The target is a CPCC family cysteine-rich protein from Streptomycetaceae.

Target sequence: MSDRYPCPCCGHRVLDAMPGSYEICPVCFWEDDGVQFRWPTIAGGANKVSLIEAQRNCQDFGACDEHGRRYVRLRPRISRSTPPGAPST

Starting minibinder sequence: QPNYPPEMRPAVEAAQRAMRRLFGGNFSMSMMRDLDNDIVLLKARSLNGTPPLRIYVAREADGRVTLDADSDDEELARRAVELARRLQ

Every structure and binding outcome here comes from computer prediction, and none has been measured in an experiment.

Problem. Binder I39, on the second strand, packs against target Y71. What does the replacement I39R do?

Solution. The mutant comes out ahead in the prediction and becomes the parent, the design on which further replacements are made. R39 hydrogen-bonds to the backbone of target Y71 and packs on R73, despite lying near the positive charges of target R73 and R75. The binder shifts, and its D34 and D38 form salt bridges with target R73. These polar links probably outweigh the repulsion.

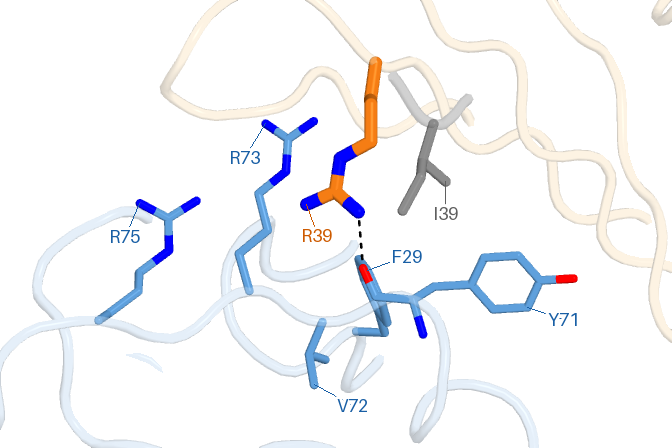
I39R beside target Y71, R73 and R75, with the old side chain gray, the new one orange and target residues blue. These views use one predicted model apiece and draw its polar contacts as dashes; the description keeps to bonds found in a majority of the models.

Problem. On the fourth strand, binder D70 packs against target H67 and hydrogen-bonds to it. How does D70Q fare?

Solution. It is expected to be a weaker binder, so the parent stays. Q70 keeps the packing but loses the hydrogen bond, and the bridge from binder D34 to target R73 also goes. A carboxylate may be a better partner for this histidine than a neutral amide.

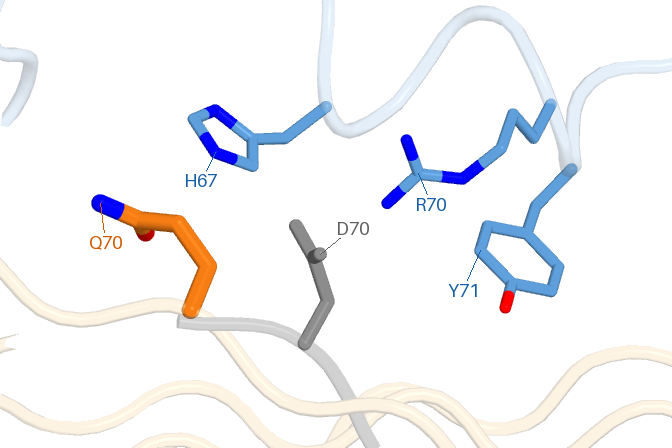
D70Q with target H67, R70 and Y71.

Problem. Binder M32, on the first strand, rests on target I24, P26 and F29, and loop residue L35 on target V14 and P26. Binder L67 has no steady contact. What follows from M32Q, L35R and L67V together?

Solution. By the model, this mutant is far less likely to bind, and it is dropped. The binder shifts. Q32 packs on target I24 and hydrogen-bonds to its backbone but leaves P26 and F29, while R35 and V67 find no lasting partner. Polar side chains plausibly suit this hydrophobic patch poorly, though no single replacement can be blamed.

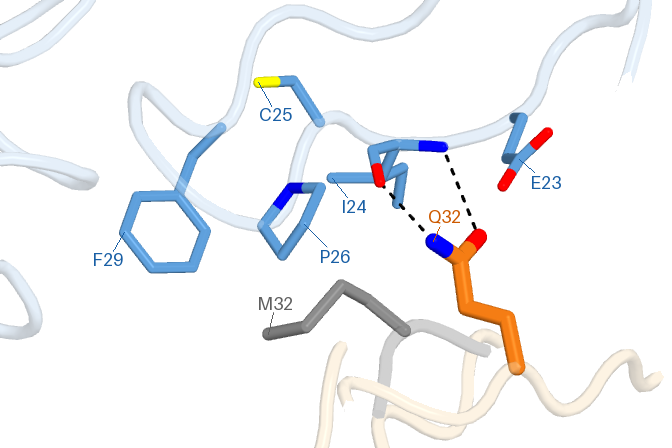
M32Q with target I24, P26 and F29.

Problem. Binder R39 hydrogen-bonds to the backbone of target Y71, R54 pairs with target D65 and packs on H67, and A69 grazes target R70 and Y71. What is the effect of R39D, R54T and A69E?

Solution. The set is predicted to be very harmful and is discarded. No reliable pose emerges, so the new contacts are unknown. Aspartate might seem suited to the target's nearby arginines, but any benefit could be swamped by losing two long hydrogen-bond donors.

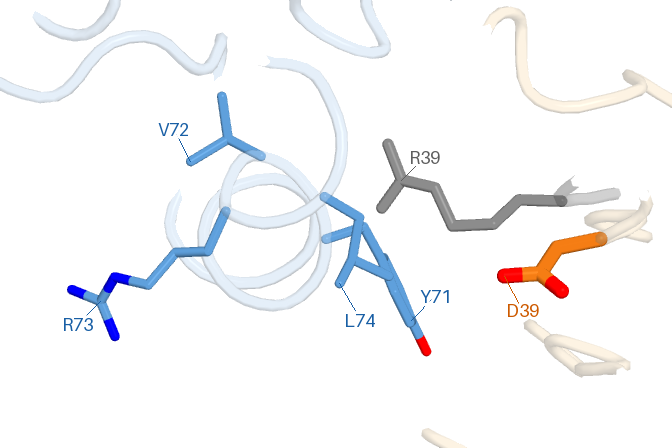
R39D with target Y71, V72, R73 and L74.

Problem. Binder S30 packs on target I24 and hydrogen-bonds to E31, while A58, on the third strand, has no steady contact. How do S30A and A58L compare with the parent?

Solution. The pair is predicted to be helpful and gives the new parent. A30 still packs on target I24, without the hydrogen bond, and L58 makes no steady contact. The contacts do not explain the gain, though they suggest the serine hydroxyl is dispensable.

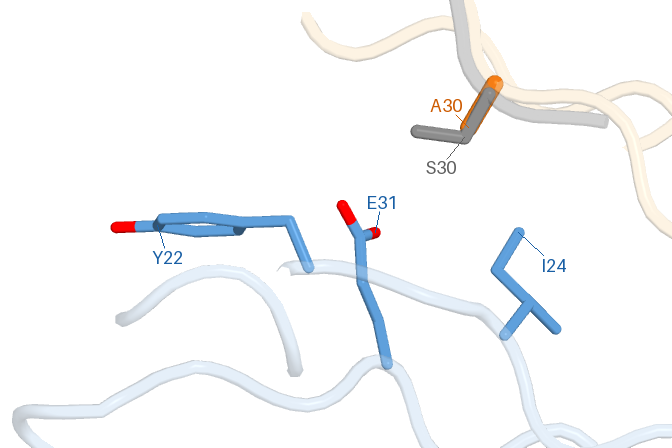
S30A with target Y22, I24 and E31.

Problem. Binder V40 and A44 lie on the second strand and E74 in the second helix, none in steady contact with the target. What happens with V40A, A44L and E74P?

Solution. The mutant falls far behind in the prediction and is set aside. The new residues also stay off the target, yet the pose shifts and binder M32 loses target I24 and F29. Altered side-chain sizes on a strand, or proline in a helix, may disturb the fold that presents the binding face.

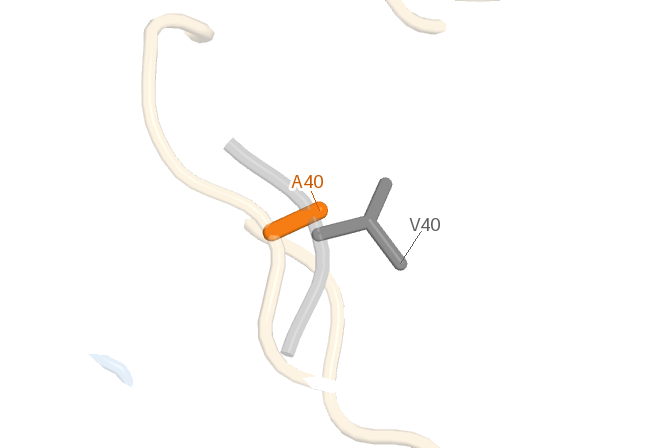
V40A, with no target residue close enough to draw.

Problem. Along the binder's second strand, L41 packs on target F29. K43 packs on target I24, pairs with E31 and hydrogen-bonds to the backbone of A46, while R45 also pairs with E31 and touches A46. What do L41I, K43I and R45T do?

Solution. A much weaker binder is expected, and the parent stands. The model cannot place this mutant with confidence. Both positive partners of target E31 are gone, a likely cause, although the change at binder position 41 may contribute.

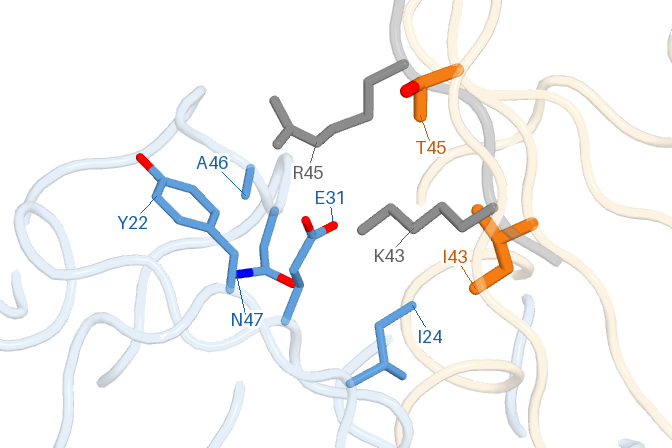
K43I and R45T laid onto the parent's pose, with target I24, E31 and A46.

Problem. Binder N37 sits in a loop and makes no steady target contact. How does N37G fare?

Solution. It is less likely to bind, by the model, and is not kept. G37 has no steady contact either, and other binder residues actually gain contacts with target H67. The interface offers no explanation, though glycine may make the loop too flexible.

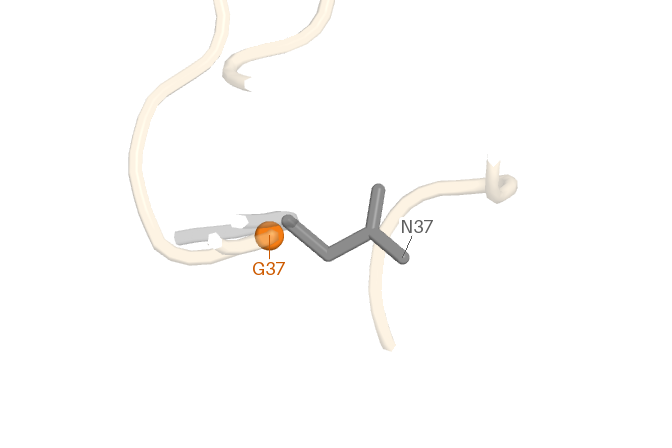
N37G, with no target residue within drawing distance.

Problem. Binder Y56, on the third strand, packs against target F29 and Y71, and loop residue S71 brushes target H67. What results from Y56P with S71G?

Solution. The prediction puts this mutant far behind, with no trustworthy pose, and the parent remains. Proline removes an aromatic ring and a backbone NH that a strand can use for pairing. That is a plausible cause, but it cannot be separated from S71G.

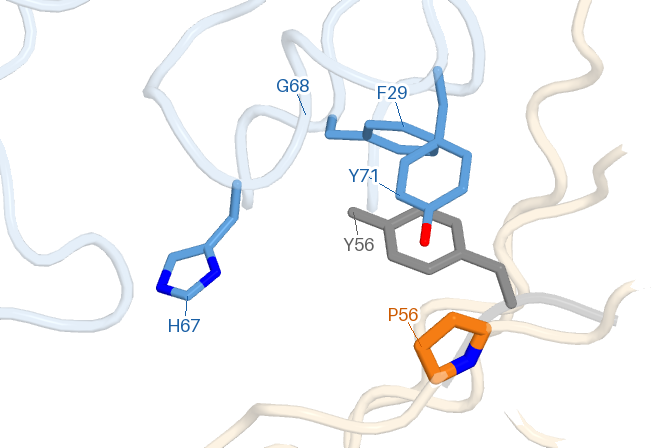
Y56P with target F29, H67 and Y71.

Problem. On the fourth strand, binder D68 forms a salt bridge with target R70, and both packs on and hydrogen-bonds to Y71. What does D68W do?

Solution. The replacement is predicted to be harmful and is rejected. The binder moves, W68 only skims target L74, and binder D34, D36 and D38 lose their bridges to target R73. A bulky, neutral ring apparently cannot stand in for a carboxylate beside this target helix.

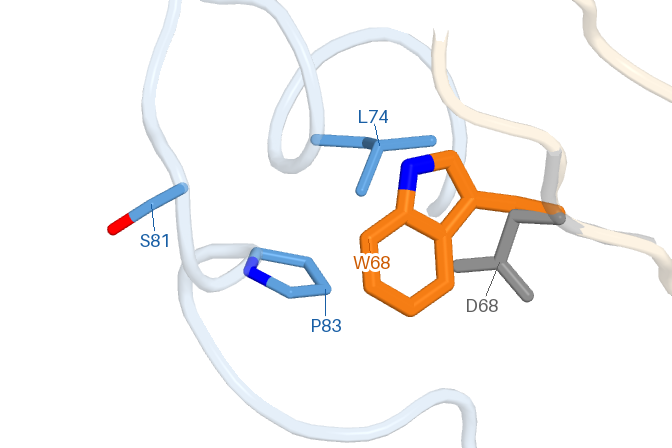
D68W, with the old binder laid onto the new pose, near target L74, S81 and P83.

Problem. Binder Y56 lies against the rings of target F29 and Y71. What is the effect of Y56F, which removes only its hydroxyl?

Solution. The mutant is expected to be a far weaker binder, so tyrosine stays. F56 packs on the same rings, while links from binder D34 to target R73 and from binder D72 to target H67 disappear. The hydroxyl seems to matter, but its direct contacts do not show why.

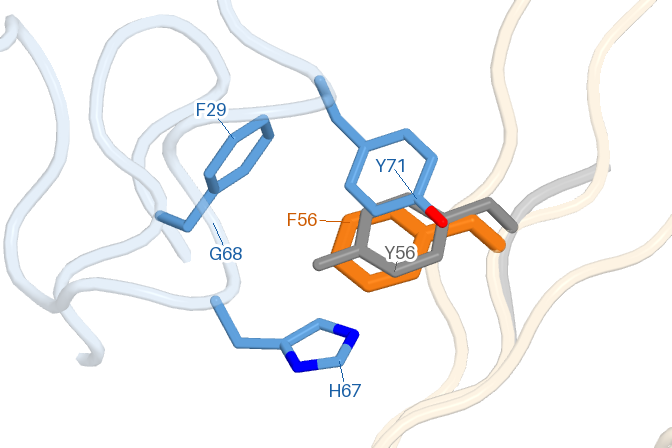
Y56F with target F29, H67 and Y71.

Problem. Binder Y4, F23 and G49 are loop residues without steady target contacts. How do Y4F, F23G and G49A fare together?

Solution. This mutant is more likely to bind, by the model, and becomes the parent. The new residues remain off the target, but the pose shifts. Binder M31 gains a backbone-to-backbone hydrogen bond with target I24, A30 packs on target E31, and D34 on target P26. Bridges from binder D36 and D38 to target R73, and from binder R45 to target E31, are lost. The loops may let the first strand seat better, though which replacement is responsible is unknown.

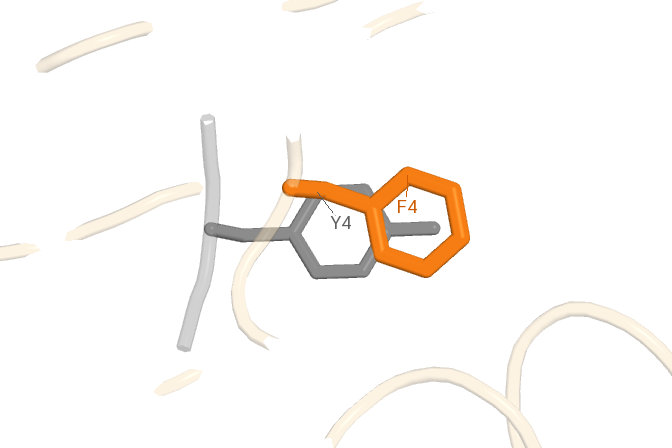
Y4F, with the old binder laid onto the new pose and no target residue near enough to draw.

Problem. Binder K43 touches target I24, pairs with E31 and hydrogen-bonds to the backbone of A46. Binder L58 now packs on target Y71. What follows from K43Y and L58Y?

Solution. The pair is predicted to be very harmful and is dropped. No dependable pose is found. As in the mutant containing K43I, target E31 loses its lysine partner, which suggests that the charge matters, although crowding by either tyrosine is also possible.

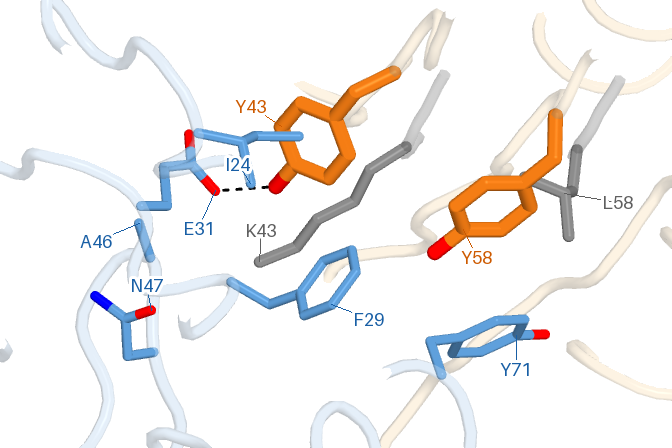
K43Y and L58Y with target I24, E31, A46 and Y71.

Problem. Binder D68 pairs with target R70 and hydrogen-bonds to Y71. What does lengthening it with D68E do?

Solution. The replacement is predicted to be harmless but no real gain, so the parent keeps D68. E68 makes both of the same links. Taken with D68W, this suggests that the carboxylate matters more than its exact reach.

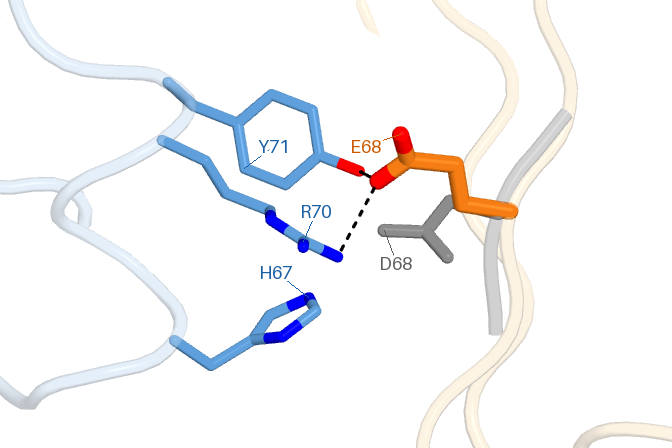
D68E with target H67, R70 and Y71.

Problem. Binder L41 packs against target F29 and Y71. How does L41Y compare?

Solution. It comes out behind in the prediction and is not carried forward. Y41 packs on target I24, F29 and H67 and hydrogen-bonds to H67. However, binder M31 loses its backbone bond to target I24, and binder Y56 loses target F29. The larger ring probably gains its contacts at its neighbours' expense.

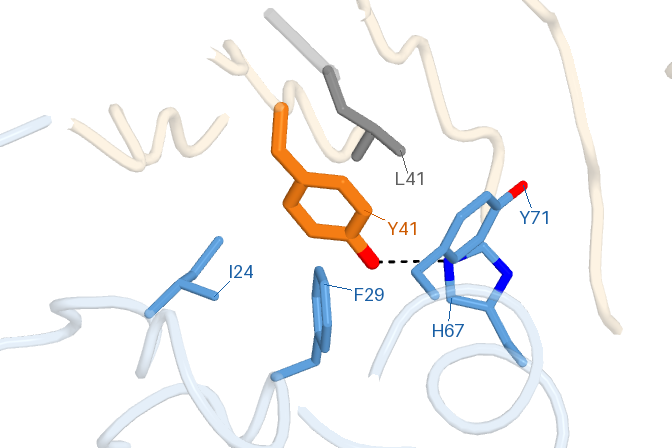
L41Y with target I24, F29, H67 and Y71.

Problem. Binder R54 hydrogen-bonds to the backbone of target G45 and A46 and packs on K48. Binder D70 now pairs with target K48 and packs on H67. What do R54W and D70Y do?

Solution. The model makes this mutant much less likely to bind, and the parent is retained. W54 still packs on target K48 and Y70 on target H67, but the backbone bonds and the salt bridge vanish, as does the bond from binder D68 to target Y71. Packing alone seems a poor substitute for polar pairing here.

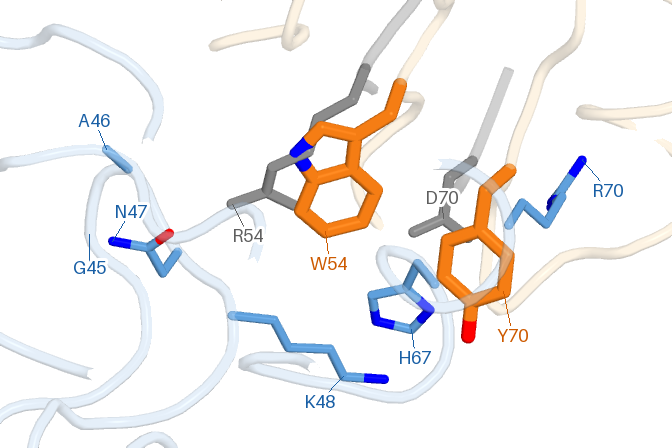
R54W and D70Y with target G45, A46, K48 and H67.

Problem. Binder R39 hydrogen-bonds to the backbone of target Y71, and binder L41 packs on target F29 and Y71. What happens with R39K and L41F?

Solution. A far weaker binder is expected, and both replacements are rejected. K39 bonds to the backbone of target L74 instead, and F41 adds packing on target I24. As with L41Y, binder M31 loses its backbone bond to target I24. A ring at position 41 may therefore unseat the first strand, though R39K could share the blame.

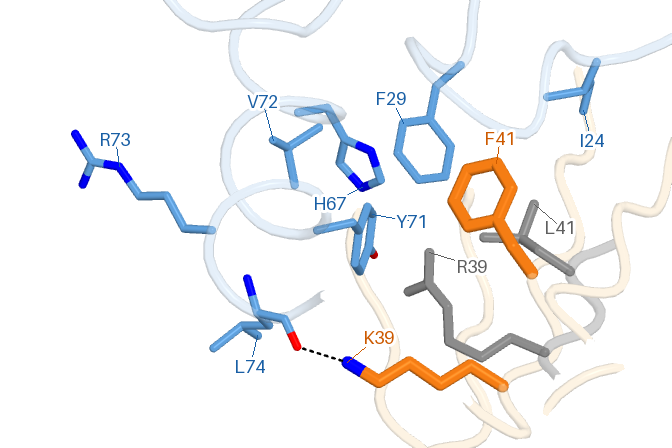
R39K and L41F with target I24, F29, Y71 and L74.

The best design carries Y4F, F23G, S30A, I39R, G49A and A58L. It comes out far ahead of the start in the prediction, with a confidently modelled interface.

Final sequence: QPNFPPEMRPAVEAAQRAMRRLGGGNFSMAMMRDLDNDRVLLKARSLNATPPLRIYVLREADGRVTLDADSDDEELARRAVELARRLQ

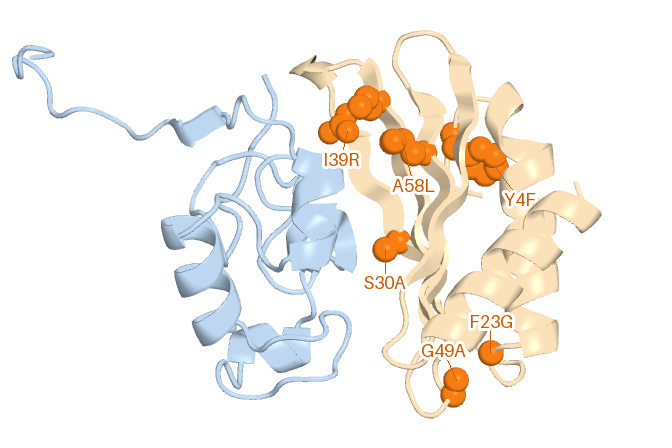
The final complex, with the target pale blue, the binder pale orange and side chains that differ from the start as orange spheres.

The predictions favor a binder that covers target I24, P26, F29 and Y71 with nonpolar surface: methionine at binder position 32, leucine rather than a ring at 41, and tyrosine rather than phenylalanine at 56. A30 and L58 add packing, and the backbone of M31 pairs with target I24.

Around that patch, they favor matched polar groups. Binder K43 meets target E31, an acid at 68 meets target R70 and Y71, and D70 meets target K48 and H67. Arginines at binder positions 39 and 54 reach the target backbone at Y71 and at G45 and A46, respectively. The evidence for M32, K43 and R54 comes from combined replacements and is less certain. The predictions disfavor trading these charged groups for bulky rings, and mutants with proline in a strand or helix also fare badly. Positions away from the target deserve care too, since changing them can move predicted binding either way.